# Designing a Minibinder against N5-Carboxyaminoimidazole Ribonucleotide Mutase

The target is N5-carboxyaminoimidazole ribonucleotide mutase.

Target sequence: MYAATSRPLQPKRRGDGADRNPNGGRPPPLLHGDDVKVAILMGSASDTDKMKPASETLAKFGIEADVRVLSAHRNHSQVSDLVSSARDNGYVAFICGAGMAAHLAGAVAAQTTLPVVGVPLSGGALNGVDALYSTVQMPKGIPVATVAVDGSMNAALLVVQMLAISDADLAAKLADHRAEMAGA

Starting binder sequence: STEENLKLVLPQMVPVFVTVLEMKYAKFLRDAKEMGIKKAFKVYVKDVKEYVKSYEEERDFVKGLIEDARRR

The two are predicted to dock like this:
């Protein structure tokens, strides 16, 4: 019990086989920074340049990105394994980029209750409008938070916003980021 | 369950596919007015072929995920 702290929550760390927090073995506070990571998935190596701003943005906020280039048609078992164990392995969100008939984000979202942000990627005659429509058009109950075509930086910022709800240091960094955008 | 959720995603892919094909045809009609029907049709056919291949790959990916979920 942490009667001396005025903070609203304190999940526990799982670093030593036994929970040393006075909360009697309860889960430790939600951890940010050290043990959390975000998976960034893309369907082709050719998507790397468009998705790089997502990992660069996460790094700016001190958040580890696990970047996976998945040849979606031959890697379904790798995606299944990653997504099904993600919460236990410290992942807090997914950012998924795909072009054309882009269903990677939706397929991931169907397998997890972690947040999934979809980045539709430009290409072809519709310049990514097809990817946008495929990414956002999810059945009821299985949402994908969808950003603009090629908007991988904003996908990362959206994930940071979700984490900052319960992380005051990230909230402060977001405020600094917004001040920098305004020229302060 | 994971299998059940994936089975909601798979059928949704069909109306998305149809709507996107309608969008591509509408773009072809606009392009034909600007660049001529022969040139616009060549672009349209290439784009549709690439999109159909992409759709089939994504469909097979989702089917593979369904199979993976059945094994868990």
């Amino acid at each position: 019990m942490y009667a001396a702290t005025s903070r609203p929550l304190q999940p526990k760390r799982r670093g030593d086989g036994a929970d040393r927090n006075p909360n009697g073995g309860r889960p430790p506070p939600l951890l940010h920074g050290d043990d959390v990571k975000v998976a960034i998935l893309m369907g082709s190596a050719s998507d790397t340049d468009k998705m790089k701003p997502a990992s660069e943005t996460l790094a700016k906020f001190g958040i580890e990105a696990d970047v996976r280039v998945l040849s979606a048609h031959r890697n379904h078992s790798q995606v299944s394994d990653l997504v099904s164990s993600a919460r236990d392995n410290g992942y807090v969100a997914f950012i998924c980029g795909a072009g054309m008939a882009a269903h990677l984000a939706g397929a991931v979202a169907a397998q997890t209750t972690l947040p999934v942000v979809g980045v539709p990627l430009s290409g072809g005659a519709l310049n990514g409008v097809d990817a946008l429509y495929s990414t956002v058009q999810m059945p009821k109950g299985i949402p994908v938070a969808t950003v603009a075509v090629d908007g991988s930086m904003n996908a990362a910022l959206l994930v940071v916003q979700m984490l900052a709800i319960s992380d005051a240091d990230l909230a402060a960094k977001l405020a600094d980021h917004r001040a920098e955008m305004a020229g302060a | 369950s994971t299998e059940e959720n994936l089975k909601l995603v798979l059928p949704q892919m069909v109306p998305v596919f149809v709507t996107v094909l309608e969008m591509k045809y509408a773009k072809f009609l606009r392009d034909a007015k600007e660049m001529g029907i022969k040139k616009a049709f060549k672009v349209y056919v290439k784009d549709v072929k690439e999109y159909v291949k992409s759709y089939e790959e994504e469909r097979d990916f989702v089917k593979g995920l369904i199979e993976d979920a059945r094994r868990r």

All structures and binding outcomes described here are computed estimates from models; none has been tested by experiment.

## E50W + G64L

The first design carried two mutations in the binder's second helix, E50W and G64L. It was predicted to bind about as tightly as the parent, so the parent was kept. Glu50 had only grazed the target's Met100, whereas Trp50 lay against Met100 and Gly124. At position 64, the backbone hydrogen bond from Gly64 to the target's His76 gave way to side-chain contact between Leu64 and the same histidine. Asp68 also lost its hydrogen bond to the backbone of Ser77. The added hydrophobic surface may have been offset by these lost polar contacts.

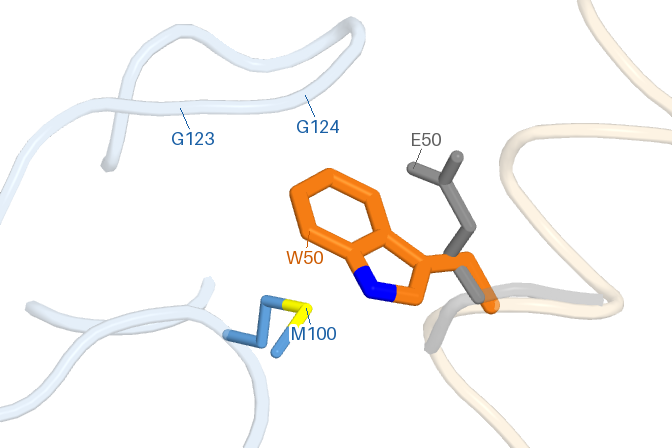
Close-up of E50W with target residues Met100, Gly123 and Gly124; the old side chain is gray, the new one orange and the target's residues blue. Each close-up shows one of several predicted models, with close polar atoms joined by dashes; the discussion ignores those that don't recur across predictions.

## N5L + D68S

The next design paired N5L, near the start of the first helix, with D68S, near the end of the second. By the model it was less likely to bind than the parent, which stayed in place. Asn5 had bonded to the backbone of the target's Ala110 and touched Ala110 and Ile142; Leu5 kept only the Ala110 contact. Asp68 had hydrogen-bonded to His76, Ser80 and the backbone of Ser77, and Ser68 held on to His76 alone. Serine is shorter than aspartate and carries no charge, which probably explains the thinner network there. The two effects cannot be separated.

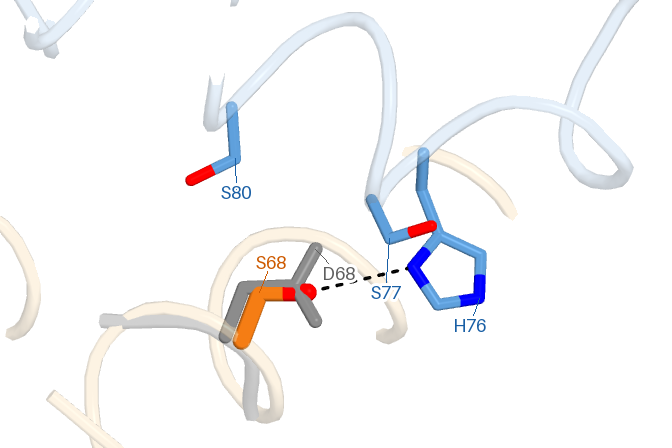
Close-up of D68S with target residues His76, Ser77 and Ser80.

## L6E + Q12M + M13E

Three first-helix mutations were combined: L6E, Q12M and M13E. The design was predicted to bind far more weakly, and the parent was retained. Leu6 had rested against the target's Ala110 and Gln111, but Glu6 made no lasting contact. Met12 touched Gln137 without the hydrogen bond that Gln12 had formed to that residue's backbone, and it lost Pro139. Glu13 kept only a trace of Met13's contact with His103. A likely reason is that two charged side chains had replaced hydrophobic ones at the interface, though the share of each mutation is unknown.

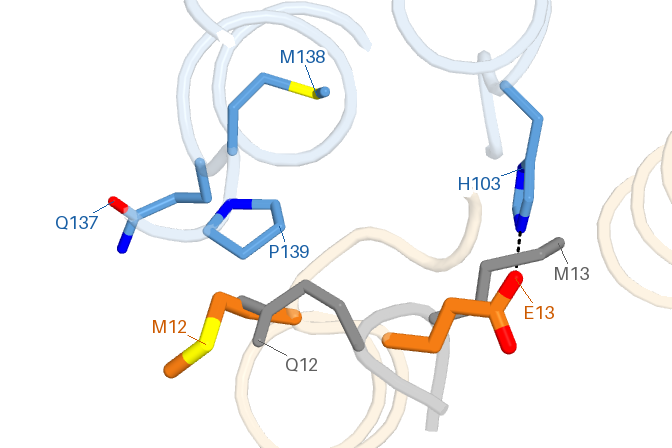
Close-up of Q12M and M13E with target residues His103, Gln137, Met138 and Pro139.

## E50S + F61I

This design joined E50S to F61I, both in the second helix. It was predicted to bind more weakly than the parent, which remained unchanged. Ser50 touched Met100 as lightly as Glu50 had. The larger shift was at position 61, where Phe61 had sat among the target's Ala72, His76, Val79, Leu104 and Ala107. Ile61 met only Arg74. Isoleucine is hydrophobic but smaller than phenylalanine and has no ring, so it probably could not fill the same space.

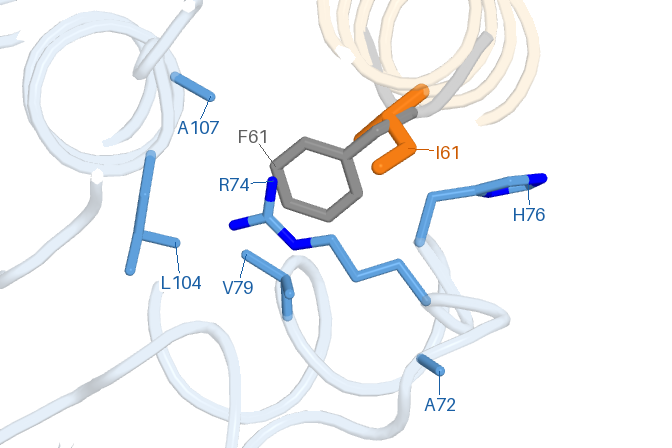
Close-up of F61I with target residues Ala72, Arg74, His76, Val79, Leu104 and Ala107.

## V20T + E56L + L65N

Here V20T in the first helix was combined with E56L and L65N in the second. The model rated this design more likely to bind, and all three mutations were carried forward into a new parent. Thr20 kept Val20's contact with the target's Asp130 but lost Tyr133, and position 56 made no steady contact before or after. Leu65 had touched His76, Val79, Ser80, Ala107 and Gln111. Asn65 gave up most of that packing and instead hydrogen-bonded to Ser80, Gln111 and the backbone of His76. Its polar side chain may suit these polar neighbors better, although the gain belongs to the three mutations together.

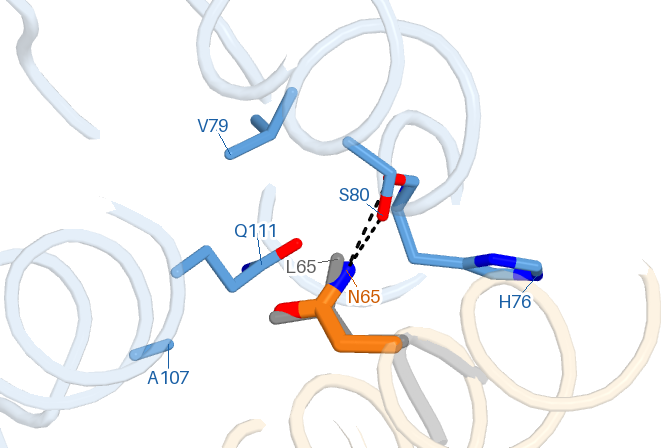
Close-up of L65N with target residues His76, Val79, Ser80, Ala107 and Gln111.

## L8M + F61W

Two hydrophobic residues were exchanged for other hydrophobic residues: L8M in the first helix and F61W in the second. The result was predicted to bind far more weakly than the new parent, which was kept. Met8 still touched the target's Pro139 and Ile142, just as Leu8 had. Trp61 stayed against Val79, Leu104 and Ala107 but lost His76, and Asn65 lost its bond to the backbone of His76. Tryptophan is bulkier than phenylalanine and may have crowded this site. The contacts alone do not account for so large a drop.

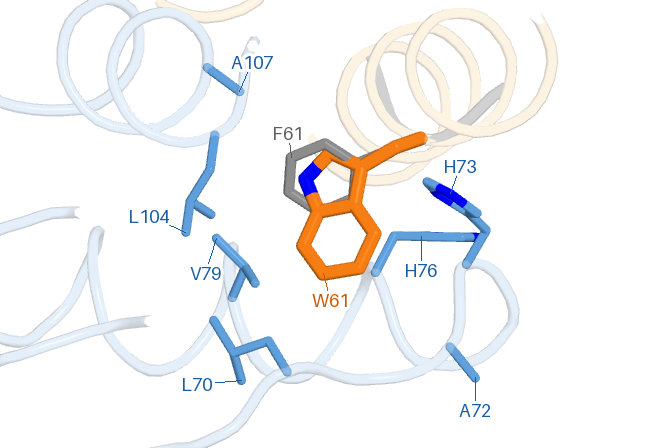
Close-up of F61W with target residues Leu70, Ala72, His73, His76, Val79, Leu104 and Ala107.

## G64I + D68N

This design changed two neighboring parts of the second helix, with G64I and D68N. It was less likely to bind, by the model, and the parent stood. Ile64 pressed against the target's His76, which Gly64 had touched only faintly. Asn68 kept a hydrogen bond to Ser80 but lost those that Asp68 had made to His76 and to the backbone of Ser77. Asn65's bond to the backbone of His76 disappeared too. Asparagine is close to aspartate in size but lacks its negative charge, so the charge may matter here, with the caveat that G64I changed at the same time.

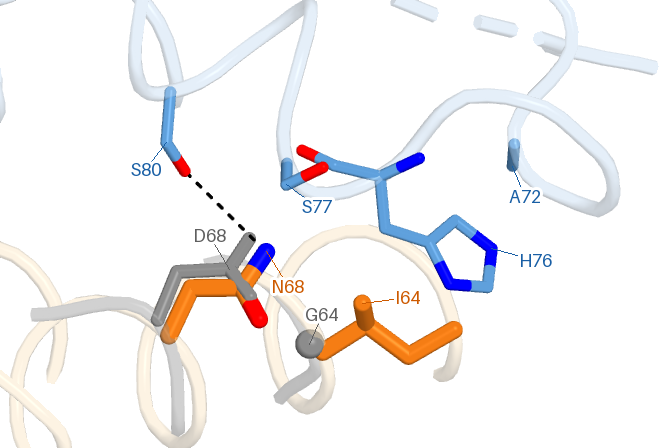
Close-up of D68N and G64I with target residues Ala72, His76, Ser77 and Ser80.

## Y51L + E58D

The mutations Y51L and E58D both fell in the middle of the second helix. Together they were predicted to make binding far weaker, and the parent was unchanged. Tyr51 had lain against the target's Met100, Ala101 and Asp130; Leu51 held none of them steadily. Asp58 still reached Ala101 and His103, but bonded to His103 itself rather than to its backbone. Nearby, Asp47 lost its contacts with Ala125. Leucine has neither tyrosine's ring nor its hydroxyl group, a plausible reason for the empty site at position 51.

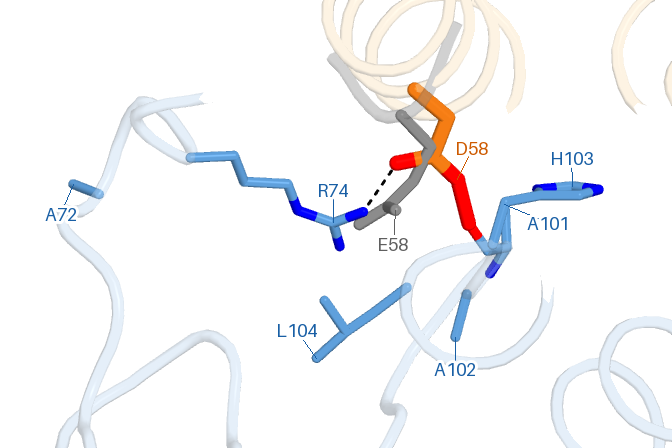
Close-up of E58D with target residues Ala72, Arg74, Ala101, Ala102, His103 and Leu104.

## E57Q + R72Y

E57Q in the second helix was tried with R72Y at the binder's end. This design was predicted to bind about as well as the parent, so neither mutation was adopted. Gln57 only skimmed the target's Ala72 and His73, where Glu57 had made firmer contact with His73. Arg72 had formed a salt bridge with Asp81 and touched Ser80; Tyr72 made a hydrogen bond to Asp81 instead. Keeping a polar link to Asp81 may have been enough to hold the prediction level.

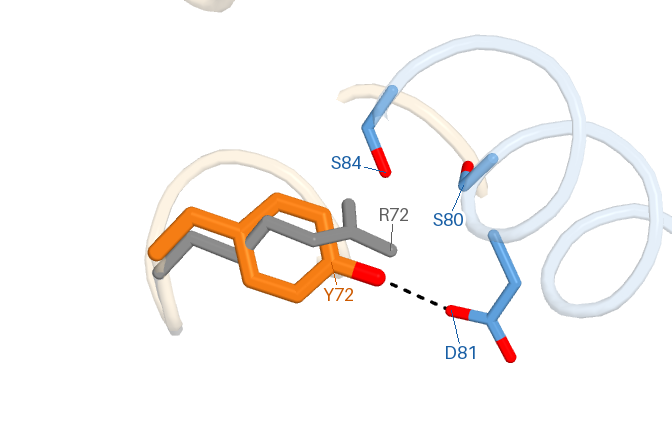
Close-up of R72Y with target residues Ser80, Asp81 and Ser84.

## Y55R + D68L

Next came Y55R and D68L, again in the second helix. The design was predicted to bind far more weakly, and the parent was retained. Arg55 exchanged Tyr55's contact with the target's Ala101 for a hydrogen bond to His103. Leu68 touched His76 and Ser77 but could make none of Asp68's hydrogen bonds. Tyr51 also lost Met100 and Ala101. A hydrophobic side chain cannot replace a charged one in a polar network, which probably contributed, though Y55R may have done harm as well.

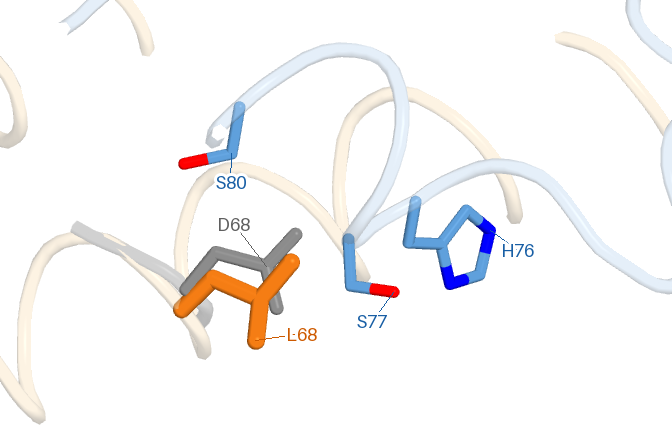
Close-up of D68L with target residues His76, Ser77 and Ser80.

## K24Y + V43K

This design placed K24Y in the first helix and V43K early in the second. It was predicted to bind more tightly than the parent, and both mutations were carried forward. Lys24 had touched the target's Leu126 and formed a salt bridge with Asp130. Tyr24 kept the Leu126 contact and hydrogen-bonded to Asp130. Lys43 merely brushed Ala125, where Val43 had made no steady contact. Tyrosine offers both an aromatic ring and a polar hydroxyl, which may suit a site with a hydrophobic and an acidic neighbor. Some of Asn65's hydrogen bonds were lost, leaving the one to Gln111.

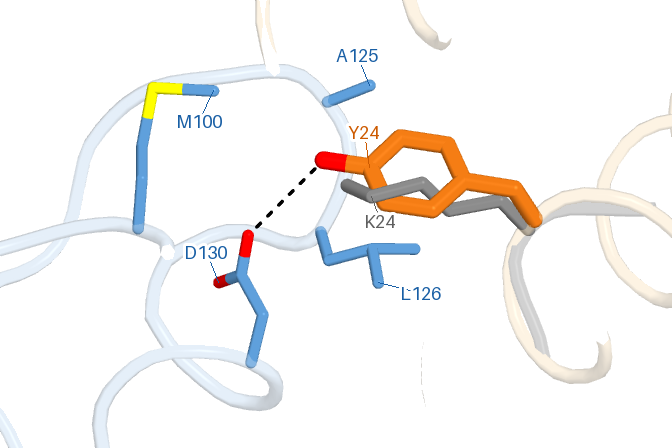
Close-up of K24Y with target residues Met100, Ala125, Leu126 and Asp130.

## L6F + T20R

Two first-helix positions were enlarged, with L6F and T20R. By the model, this design was far less likely to bind than the parent, which was kept. Leu6 had touched the target's Ala107, Ala110 and Gln111, and Thr20 had touched Asp130. Neither new side chain was placed reliably enough for its contacts to be read. Both are larger than the residues they replaced, so poor fit is a reasonable suspicion, but the model does not show which one mattered.

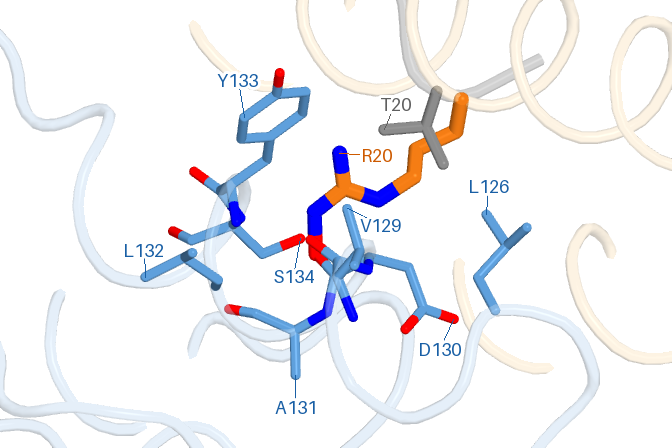
Close-up of T20R with target residues Leu126, Val129, Asp130, Ala131, Leu132, Tyr133 and Ser134.

## K27H + F61D

K27H in the first helix was joined to F61D in the second. Binding was predicted to be far weaker, and the parent did not change. His27 kept the target's Leu126 and gained a hydrogen bond to the backbone of Ala125. Asp61 touched only Ala72, having lost Phe61's contacts with His76, Val79, Leu104 and Ala107. A small, charged side chain is a poor substitute for a hydrophobic ring, and this probably outweighed the hydrogen bonds Asn65 regained to Ser80 and the backbone of His76.

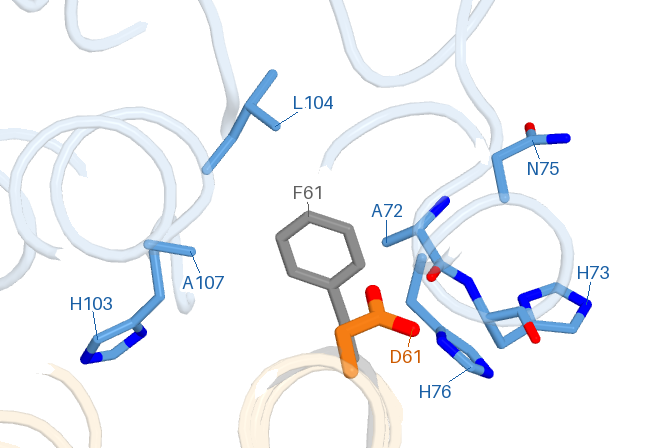
Close-up of F61D with target residues Ala72, His73, Asn75, His76, His103, Leu104 and Ala107.

## S54T + Y55Q

Two adjacent second-helix residues were changed, S54T and Y55Q. The design was predicted to bind more weakly, so the parent remained. Ser54 had touched the target's Met100 and hydrogen-bonded to the backbone of Ala101; Thr54 retained only a packing contact with Ala101. Gln55 met Ala101 somewhat more firmly than Tyr55 had. Threonine keeps serine's hydroxyl but adds bulk, which may have disturbed the bond. Leu6 and Tyr51 each lost a contact as well.

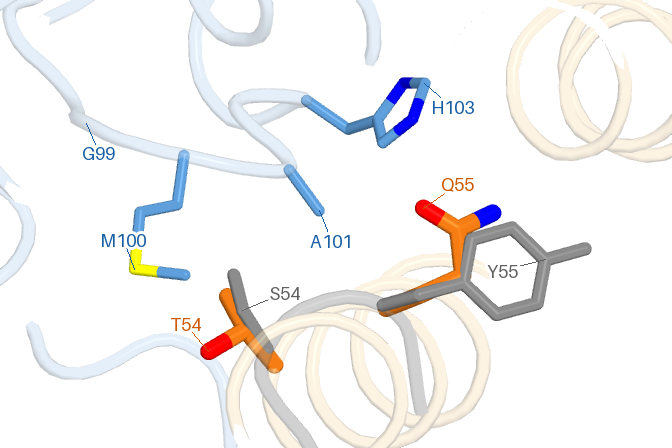
Close-up of S54T and Y55Q with target residues Gly99, Met100, Ala101 and His103.

## L6R + S54A

L6R in the first helix was combined with S54A in the second. This design was far less likely to bind, by the model, and the parent was kept. Arg6 hydrogen-bonded to the target's Ser80 and Gln111 but left Ala107 and Ala110. Ala54 still touched Met100 but, without a hydroxyl, could not bond to the backbone of Ala101. Putting a charged side chain beside small hydrophobic residues was probably costly, even with new hydrogen bonds, though S54A may share the blame.

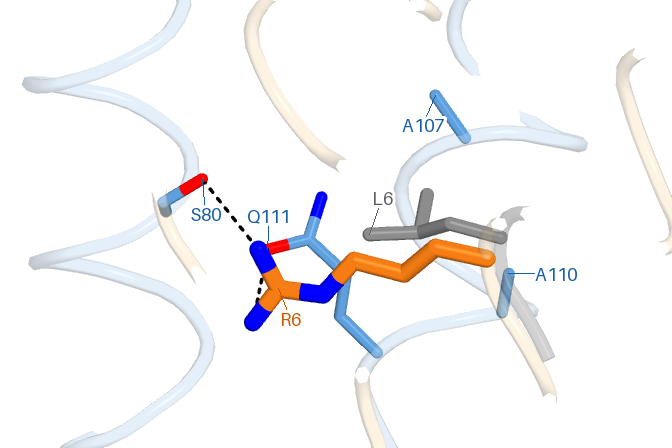
Close-up of L6R with target residues Ser80, Ala107, Ala110 and Gln111.

## Y51W + N65A

This design carried Y51W and N65A in the second helix. It was predicted to bind more weakly than the parent, which stayed as it was. Trp51 kept all of Tyr51's contacts with the target's Met100, Ala101 and Asp130 and added a hydrogen bond to Asp130. Ala65, however, only skimmed His76, Ser80 and Gln111, and the hydrogen bond from Asn65 to Gln111 was gone. Alanine's short, nonpolar side chain cannot make that bond, a likely part of the loss. Tyr24 also lost its hydrogen bond to Asp130.

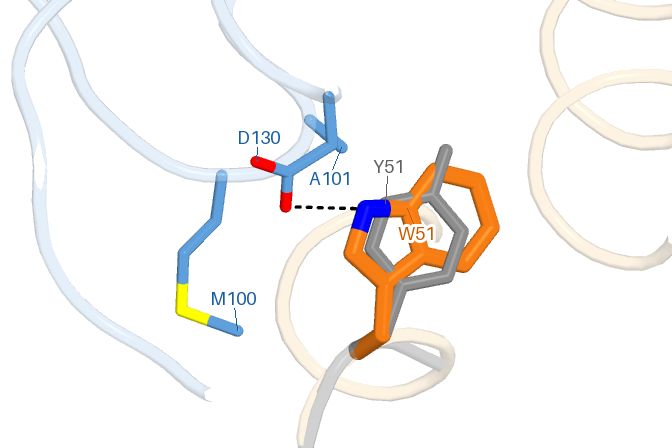
Close-up of Y51W with target residues Met100, Ala101 and Asp130.

## P11D + E22K

Both mutations here, P11D and E22K, lay in the first helix at positions without steady target contact. The design was predicted to bind more tightly than the parent, and both were carried forward. Neither Asp11 nor Lys22 reached the target. Instead, nearby Val9 gained contacts with the target's Gly106, Met138 and Ile142. Proline interrupts the regular hydrogen bonding of a helix and aspartate does not, so a small adjustment of the helix is possible, but the contacts do not establish it.

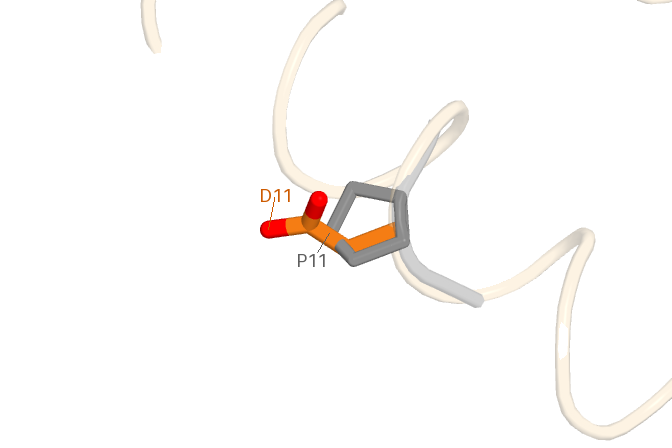
Close-up of P11D, with no target residue close enough to be drawn.

## L8V + E57D

The last design combined L8V in the first helix with E57D in the second. It was predicted to bind about as tightly as the parent, and neither mutation was adopted. Val8 kept the target's Pro139 but lost Ile142, while Asp57 touched His73 as faintly as Glu57 had. Val9 lost Gly106 and Gln12 lost Met138. Valine is smaller than leucine but still hydrophobic, which may be why the change was tolerated.

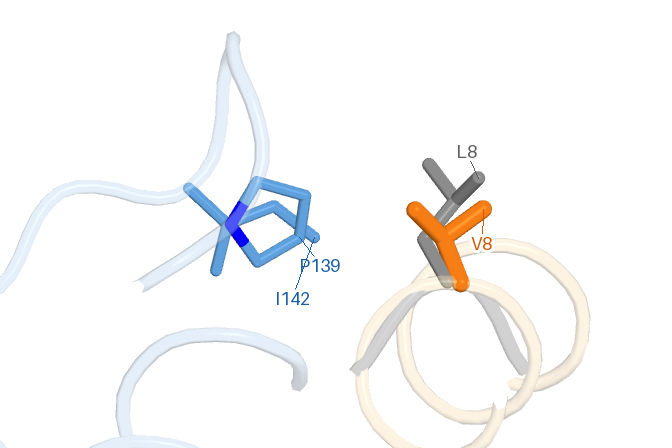
Close-up of L8V with target residues Pro139 and Ile142.

## The final design

The best design was therefore the parent that entered the last comparison, carrying P11D, V20T, E22K, K24Y, V43K, E56L and L65N. It was predicted to bind far more tightly than the starting design.

Final binder sequence: STEENLKLVLDQMVPVFVTTLKMYYAKFLRDAKEMGIKKAFKKYVKDVKEYVKSYLEERDFVKGNIEDARRR

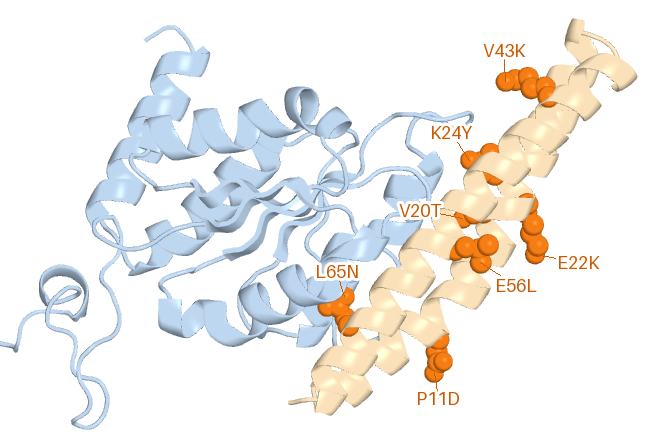
The whole final complex, with the target pale blue, the binder pale orange and the side chains that differ from the start shown as orange spheres.

## What this target wants from a binder

The predictions favor two helices with different jobs. On the first, position 6 should stay leucine: it meets the target's Ala107, Ala110 and Gln111, and every design with Glu, Phe or Arg there fared far worse, though always alongside other mutations. Position 8 seems to want a modest hydrophobic residue; valine was tolerated, while methionine appeared only in a poor pairing. Tyrosine at position 24, facing Leu126 and Asp130, and threonine at position 20 both came in with improved designs.

On the second helix, position 61 calls for phenylalanine against His76, Val79, Leu104 and Ala107. Designs with a smaller, larger or charged replacement were all predicted to be weaker. Position 68 favors aspartate, whose hydrogen bonds to His76, Ser80 and the backbone of Ser77 were only partly kept by Ser or Asn and lost with Leu. Position 65 favors a polar asparagine near Gln111 over leucine or alanine. Tyr51, Ser54 and Glu58 are also best kept, though their mutations never came alone.

Positions 57 and 72 look more forgiving. The things to avoid are charge in the hydrophobic sites at 6 and 61, and the loss of polar groups at 54, 65 and 68. Finally, positions 11 and 22 show that residues away from the target may still matter, for reasons the contacts leave open.